# Tuning a nanobody against a MarR family regulator

The target is a MarR family DNA-binding transcriptional regulator from Streptosporangiales: MTIRPEEDAERIRAGLGRELGGRLGTGVVLFHSAIAERLGINVTDWRCLEILLRTGPANPTRLAQHTGMSSAAIAQILGRLERAGLIVRRPDPSDGRRTLVHPISDPERDRELSEAFAGLARRVADLTSSFSEDQLAAIAAFMTGLADIMESEAAALRRGRPTGR

The starting nanobody, numbered sequentially along the chain: QVQLQESGGGLVQAGGSLRLSCAASGRIFSDYVMGWFRQAPGTEREFVAAINWKDGSTYYADSVKGRFTISIDKAKNTVYLQMNSLKPEDTAVYYCAAGRDYFGEPFYSYWGQGTQVTVSS

The two are predicted to dock like this:
Amino acid sequence: MTIRPEEDAERIRAGLGRELGGRLGTGVVLFHSAIAERLGINVTDWRCLEILLRTGPANPTRLAQHTGMSSAAIAQILGRLERAGLIVRRPDPSDGRRTLVHPISDPERDRELSEAFAGLARRVADLTSSFSEDQLAAIAAFMTGLADIMESEAAALRRGRPTGR
Amino acid sequence: QVQLQESGGGLVQAGGSLRLSCAASGRIFSDYVMGWFRQAPGTEREFVAAINWKDGSTYYADSVKGRFTISIDKAKNTVYLQMNSLKPEDTAVYYCAAGRDYFGEPFYSYWGQGTQVTVSS
């Protein structure tokens, strides 16, 4: 027995998977790599800076937890960001034995980020303008759920898995 | 080039109110978002509220909706957080932040030093 609606849904789901695993995934990486290049840092450095910009000053231990990276790797990243003038370290007011890493704003760097994201934002706004409110709600729910899945799976991979499956 | 200074924190009884102020020195660009974050001991800093400098659109964390109100006074270069119906869970250091919103989420490049709010039961 052939059920056309079931086949169509399966085809649609497969198409979503191909875009996520292929072109969209590559595009996101390329976009963030291009941002990092404009800032004169590598993409891993940019990802750490982005955490600070979006969620605020943090100590290096918290950054290691957020990224799943070793403290040695975080120290190297923070050294590069400091040399690039993108962060500064200050004593943690709640615990003077610790430091907080603060992002630095600079008009030229703000301009670089503004230019990079403004073009993307305009293009995405144009894309979404053809969808109904109900369609946008469905897309938003999917994107949110997918982001949660990707974050969870990335964290699991960084923690490693026992050998023997 | 923007410096942020919070004030208005203190000790208050549960159910009470406080108004926090954040004075900005330096240039606030029209495309900036101003925000409030808070951090209790042993926790991550969490978003509380934000306001778009240009059009006054506001955003709130679910935990504070209906109790907190963010507002701006452009003439004084100041953002406010009116906190009503305070709960012990609201006890934290409150931080003012400023930055640009480029893609649905602000980059907060400027942060204040924080002001302590303590809500006693």

All structures and binding effects described here are predicted by computation, not measured in a lab.

## 1. Y110M

Y110M, in the binder's CDR3 loop, is predicted to be neutral. Methionine rests against the target's loop residue S105 just as tyrosine does, so the aromatic ring seems dispensable. The binder's R100 also picks up packing against target R111 and S114, to no net advantage. The starting design remains the parent sequence.

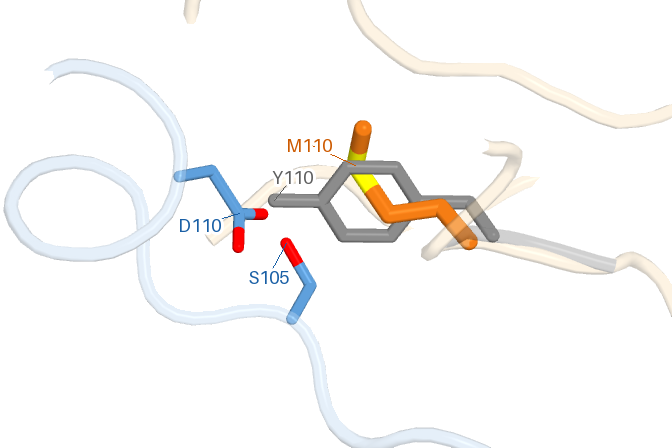
Y110M near target S105 and D110, with the old side chain in gray, the new one in orange and target residues in blue. Throughout, dashed lines are the polar contacts of just the one model drawn; some don't hold up in repeat predictions, and the text doesn't count them.

## 2. F103W

With F103W, predicted affinity is essentially unchanged. This CDR3 phenylalanine sits on a hydrophobic helical patch formed by the target's F117, L120, A121 and V124. Tryptophan loses F117 but keeps the rest, suggesting that the patch tolerates a larger ring without rewarding it. F103 stays.

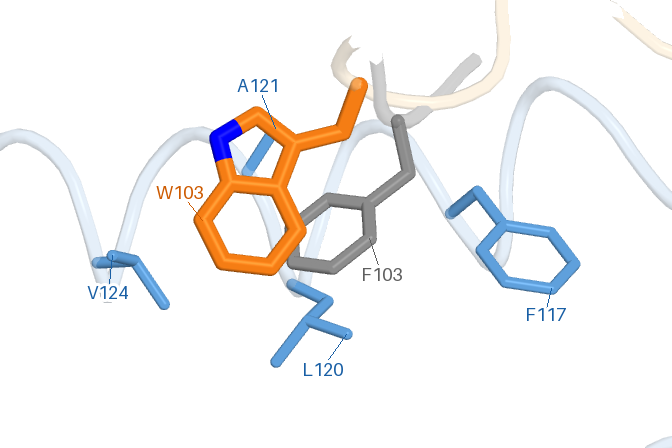
F103W with target F117, L120, A121 and V124.

## 3. E105R

The CDR3 charge reversal E105R is predicted to be harmless, though no improvement. Glutamate packs against the target's R54 and forms a salt bridge with it. Arginine pairs with target E50 instead, while bringing its positive charge close to R54. The original salt bridge appears replaceable, and the parent sequence is unchanged.

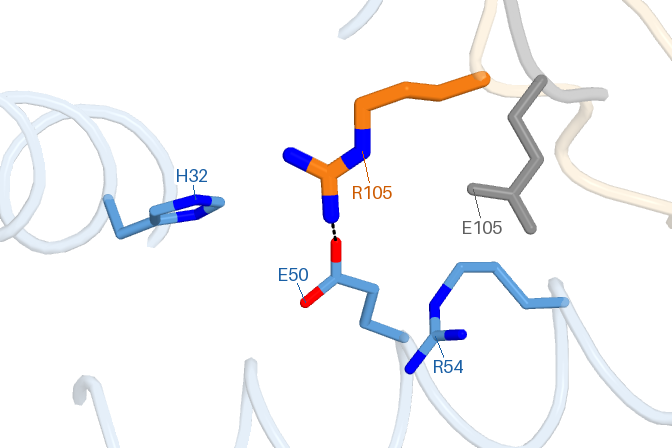
E105R with target H32, E50 and R54.

## 4. F107E + S109N

F107E + S109N is predicted to be strongly deleterious. In the parent sequence, the binder's F107 nestles among target W46, E50, L53, R54, L113 and F117, while its S109 touches target S105. The mutant cannot be placed reliably on the target. Putting a carboxylate in a largely hydrophobic pocket is a likely cause, although the asparagine may contribute. Both substitutions are dropped.

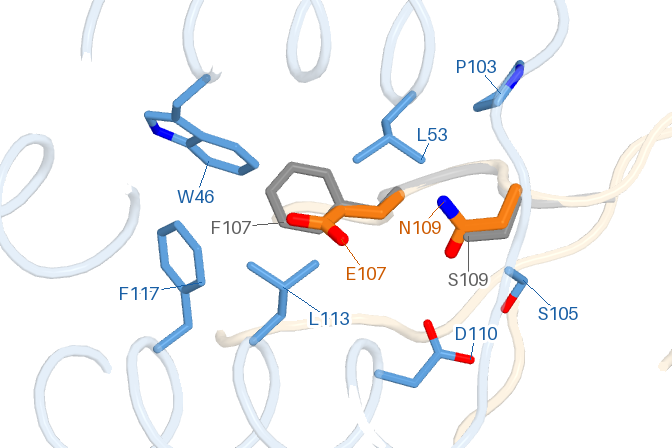
F107E + S109N laid onto the parent sequence's pose, with target residues including W46, L53, S105, L113 and F117.

## 5. S109E

S109E gives a predicted loss. Where serine simply touches the target's S105, glutamate gains a backbone hydrogen bond to it, but also presses against target D110. Repulsion between the two acids probably outweighs that gain. The binder's Y102 also loses its hydrogen bond to the D110 backbone, and the mutant is set aside.

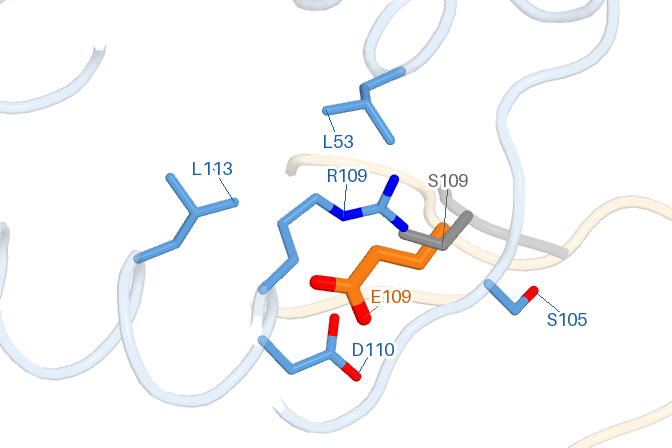
S109E with target L53, S105, R109, D110 and L113.

## 6. Y108W + S109H

Together, Y108W + S109H is predicted to boost binding. Tryptophan preserves the backbone-to-backbone hydrogen bond between binder position 108 and target L53, and adds packing against R54. Histidine makes a backbone hydrogen bond to target S105 and both packs against and hydrogen-bonds to D110. Unlike glutamate, it can donate a hydrogen bond to that acid without bringing a negative charge. Either substitution could account for the gain, and both enter the parent sequence.

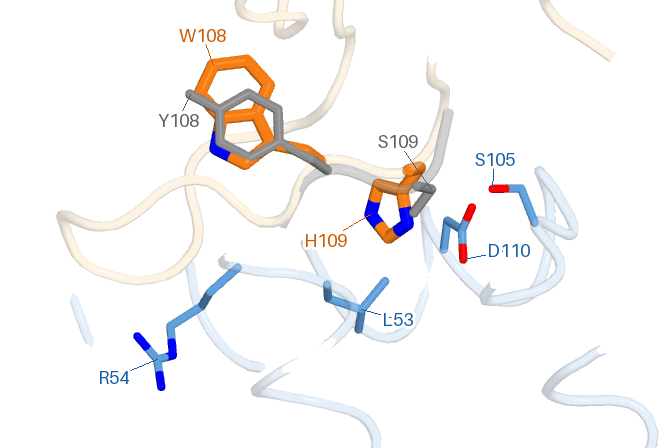
Y108W + S109H with target L53, R54, S105 and D110.

## 7. E105G + F107L + Y110V

Predicted affinity increases with E105G + F107L + Y110V. Glycine gives up the salt bridge to the target's R54, but the binder's backbone now hydrogen-bonds to that arginine at positions 103, 104 and 105. Removing the side chain may let the loop wrap around R54 more closely.

Leucine keeps target L53 and R54 while losing W46, E50 and F117, and valine only grazes target S105. In the framework, binder E44 gains packing on target H66, and binder T43 loses a backbone hydrogen bond to target R62. The individual effects cannot be separated, and all three substitutions are carried forward.

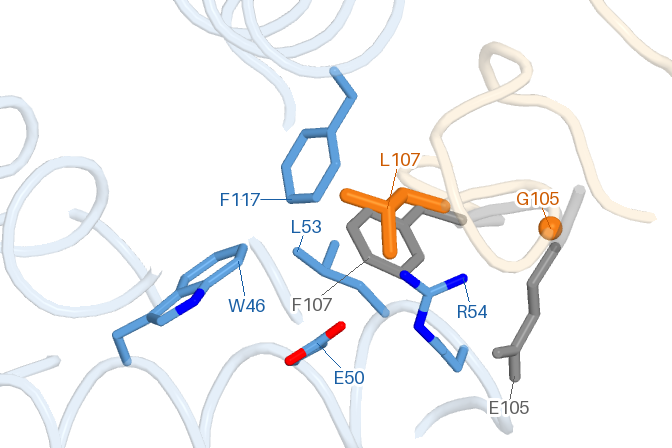
E105G + F107L with target W46, E50, L53, R54 and F117.

## 8. F29Y + R100M + V110N

F29Y + R100M + V110N is predicted to diminish binding. Each new residue adds something: Y29 in CDR1 reaches the target's P107, M100 touches target D110 as well as R111, and N110 hydrogen-bonds to target S105. Against that, the binder's E44 loses its hold on target H66, and position 100 loses its positive charge. The contacts offer no clear explanation, and the parent sequence stands.

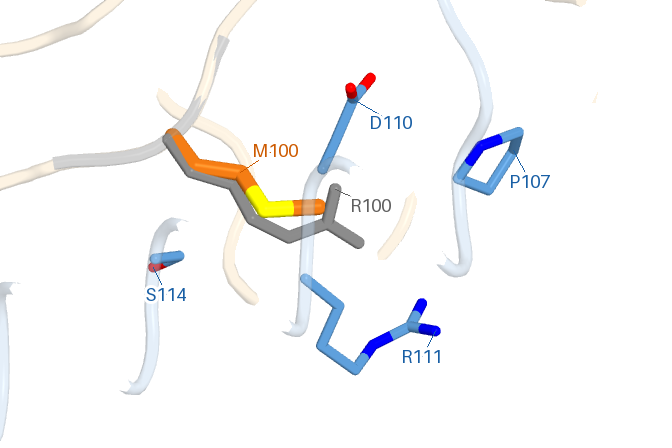
R100M with target P107, D110, R111 and S114.

## 9. Y102G

On its own, Y102G is predicted to be beneficial. The CDR3 tyrosine packs against the target's L113, S114 and F117 and hydrogen-bonds to the backbone of D110 and S114, whereas glycine merely brushes F117.

The neighbors shift in response. Binder D101 gains a backbone hydrogen bond to S114 and binder L107 reaches F117, although the binder's E44 lets go of target H66 and its G104 loses the bond to R54. Perhaps the bulky ring keeps the loop from settling against this helix, a reminder that a well-connected side chain is not necessarily a useful one. G102 joins the parent sequence.

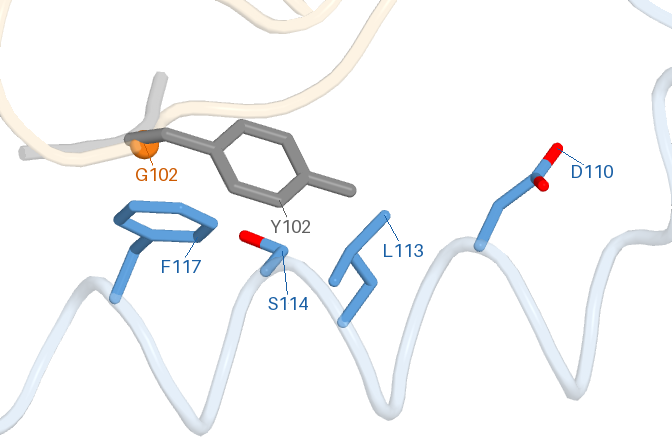
Y102G with target D110, L113, S114 and F117.

## 10. R100H + G105V

R100H + G105V is predicted to be harmful. Histidine keeps the target's S114 but trades R111 for D110, while valine retains the backbone bond to target R54 and adds packing there. Elsewhere, the backbone bonds from binder D101 to S114 and binder F103 to R54 disappear, as does H109's packing on target S105. Either substitution might be unsettling the loop, and neither is kept.

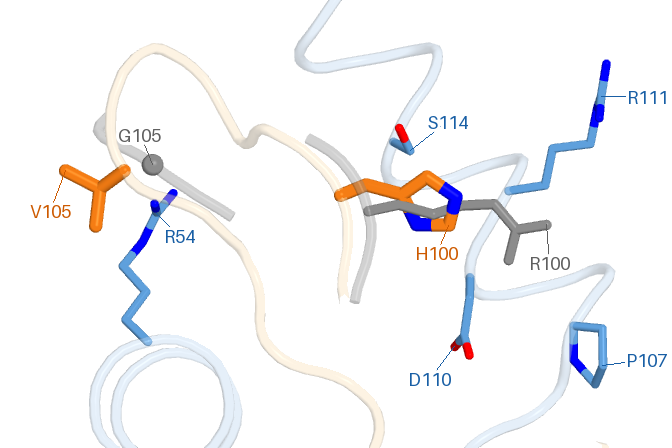
R100H + G105V with target R54, P107, D110, R111 and S114.

## 11. G104W

Predicted affinity decreases with G104W. This CDR3 glycine lies at the fringe of the target's R54, and tryptophan finds no lasting contact at all. The contacts say little about why that hurts, but glycine may allow a backbone turn that larger residues resist. G104 stays.

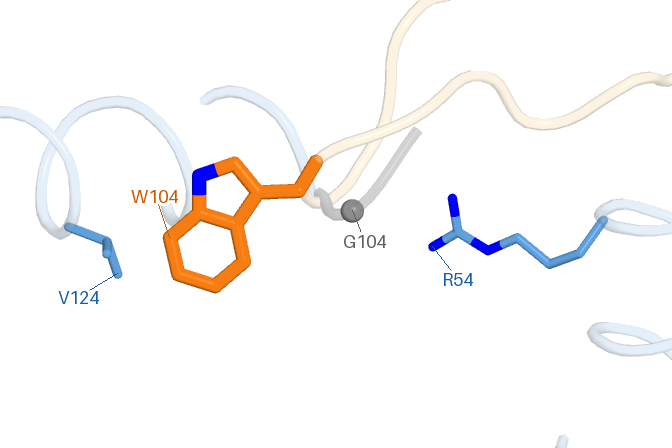
G104W with target R54 and V124.

## 12. R100G + G105S + P106V

The outcome for R100G + G105S + P106V is a predicted loss. Glycine gives up arginine's packing on the target's R111 and hardly reaches S114. Serine hydrogen-bonds to target R54, and valine, like proline, only skims L53 and R54.

Binder D101 gains packing on target A118 and binder G102 a backbone bond to R54, but the same D101, F103 and H109 contacts vanish as in mutant 10. That pattern suggests a less favorable loop arrangement, and the mutant is dropped.

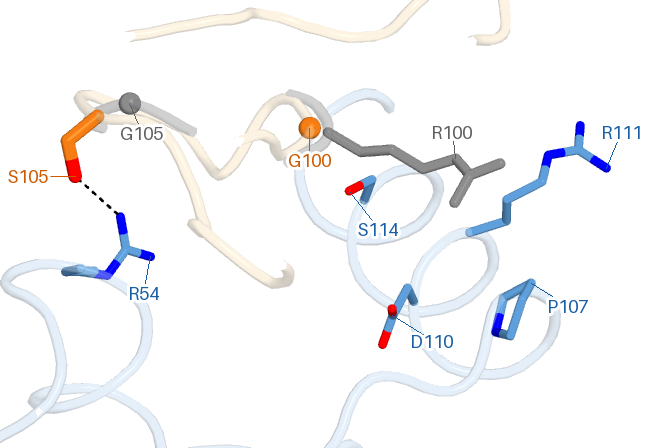
R100G + G105S with target R54, P107, D110, R111 and S114.

## 13. R100I + F103M + H109T

R100I + F103M + H109T is predicted to weaken binding. Isoleucine leaves the target's R111 for D110 and L113 while keeping S114. Methionine covers the same hydrophobic patch as phenylalanine, though the backbone bond to target R54 moves to binder G104. Threonine still hydrogen-bonds to D110 but misses target L53.

The binder's D101 also loses its bond to S114, and its framework W111 loses target T55. Small losses may be adding up, with no single substitution clearly responsible. None is retained.

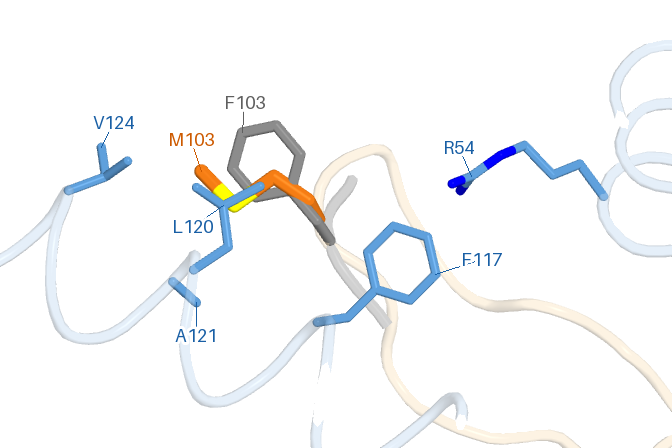
F103M with target R54, F117, L120, A121 and V124.

## 14. F29W + G104R

F29W + G104R is predicted to be deleterious. In the current parent sequence, binder F29 packs on the target's P107, which tryptophan scarcely touches. Arginine gains a salt bridge to target E50 and a backbone bond to R54, but sits near the positive charges of both R47 and R54.

Binder P106 gains a backbone bond to R54, while binder R45 and H109 lose packing on target P57 and S105, respectively. As with G104W, replacing glycine may strain the loop, although F29W could share the cost. The parent sequence is unchanged.

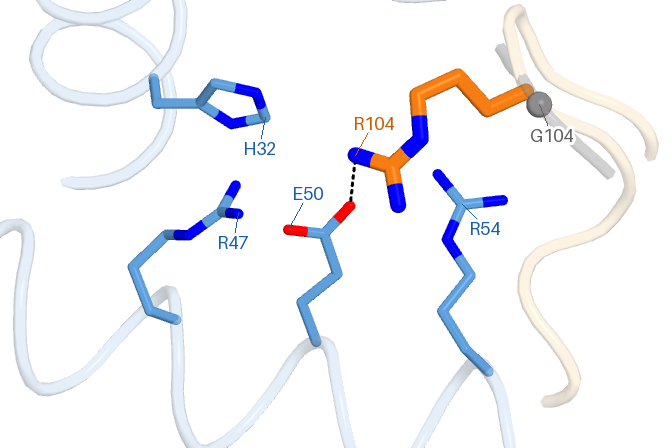
G104R with target H32, R47, E50 and R54.

## 15. F103S + G105A

For F103S + G105A, predicted affinity falls. Serine abandons the target's hydrophobic patch apart from a faint touch on A121, and loses the backbone bond to R54. Alanine keeps its own bond to R54. Binder R100 gains contacts with target P107 and D110, while binder R45 slips off target P57. Uncovering the patch is a plausible cause, though alanine is not tested alone. Both substitutions are discarded.

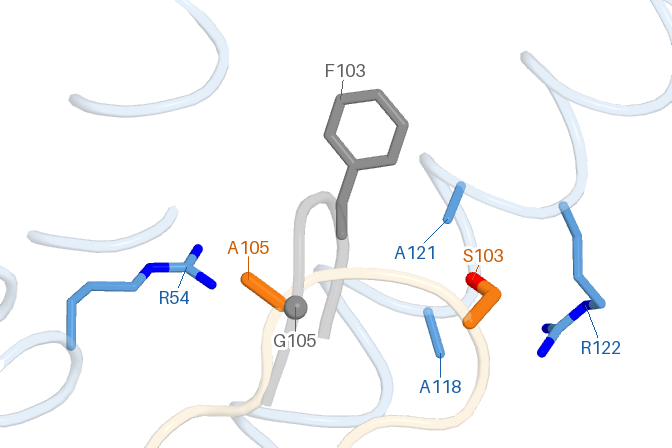
F103S + G105A, with the old binder laid onto the new pose, near target R54, A118, A121 and R122.

## 16. R100K + P106V + W108Y

R100K + P106V + W108Y brings a large predicted loss, despite looking fairly conservative. Lysine retains the target's S114 but not R111, and valine remains peripheral. Tyrosine keeps the backbone bond to target L53 but loses tryptophan's packing on L53 and R54. Binder R45 also leaves target P57, and binder D101 loses its bond to S114.

Thinner packing and the loss of proline's rigidity may both matter, but the contacts do not fully explain so steep a drop. The parent sequence stands.

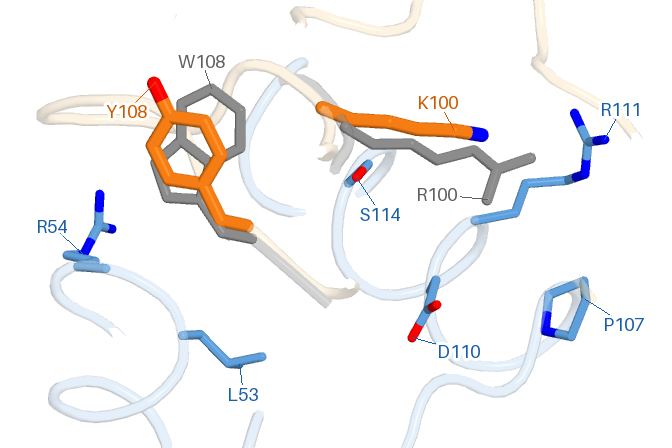
R100K + W108Y with target L53, R54, P107, D110, R111 and S114.

## 17. R100K + G102D + F103H

R100K + G102D + F103H is predicted to be very harmful. The mutant has no dependable binding pose, so its contacts cannot be read. In the parent sequence, binder R100 packs on target R111 and S114, G102 lies next to target F117, and F103 covers the hydrophobic patch. An acid and a polar ring probably suit that greasy surface poorly, though lysine may also play a part. None is carried forward.

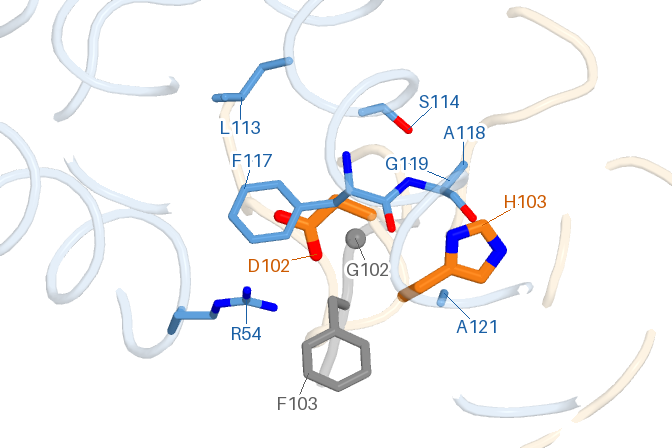
G102D + F103H laid onto the parent sequence's pose, with target residues including R54, L113, S114, F117 and A121.

## What this target wants

The best design is mutant 9, which carries Y102G + E105G + F107L + Y108W + S109H + Y110V. It has a confidently modelled interface and a large predicted gain over the starting nanobody.

Its sequence is: QVQLQESGGGLVQAGGSLRLSCAASGRIFSDYVMGWFRQAPGTEREFVAAINWKDGSTYYADSVKGRFTISIDKAKNTVYLQMNSLKPEDTAVYYCAAGRDGFGGPLWHVWGQGTQVTVSS

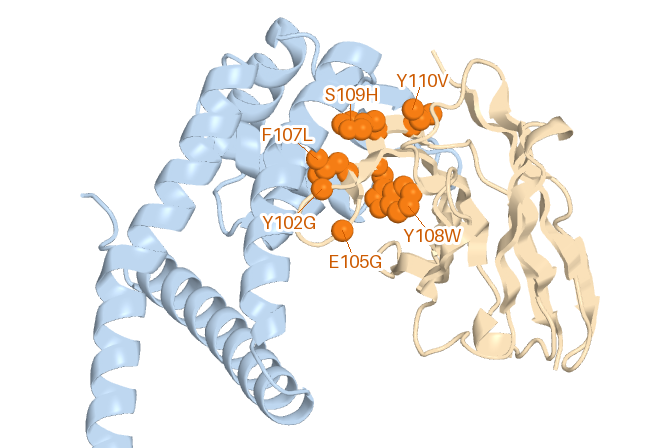
The final complex, with the target in pale blue, the binder in pale orange and side chains that differ from the start as orange spheres.

The predictions favor an interface carried by CDR3, with hydrophobic side chains at two anchors. Binder position 103 suits phenylalanine or tryptophan on the target's helical patch from F117 to V124, and position 107 suits leucine or phenylalanine against target L53, R54, L113 and F117. Beside them, the favored pair is W108, packing on L53 and R54, and H109, hydrogen-bonding to target D110.

Between the anchors and just ahead of them, the predictions favor glycine at binder positions 102, 104 and 105. This appears to let the loop's backbone bond with target R54 and S114, though only positions 102 and 104 have single substitutions supporting glycine. Every mutant replacing the binder's R100 fares worse, but always with other changes, so keeping it is a precaution. Position 110 looks more permissive. The binder's framework supplies a salt bridge from E44 to target R62 and packing from R45 and W111 around target P57, none of it probed by substitution.

The predictions argue against an acid at binder position 109, bulky residues at 104, and polar or charged residues at either hydrophobic anchor, although that last evidence comes from combined substitutions. Above all, they favor a CDR3 that fits closely against the target, even when that means giving up a large side chain.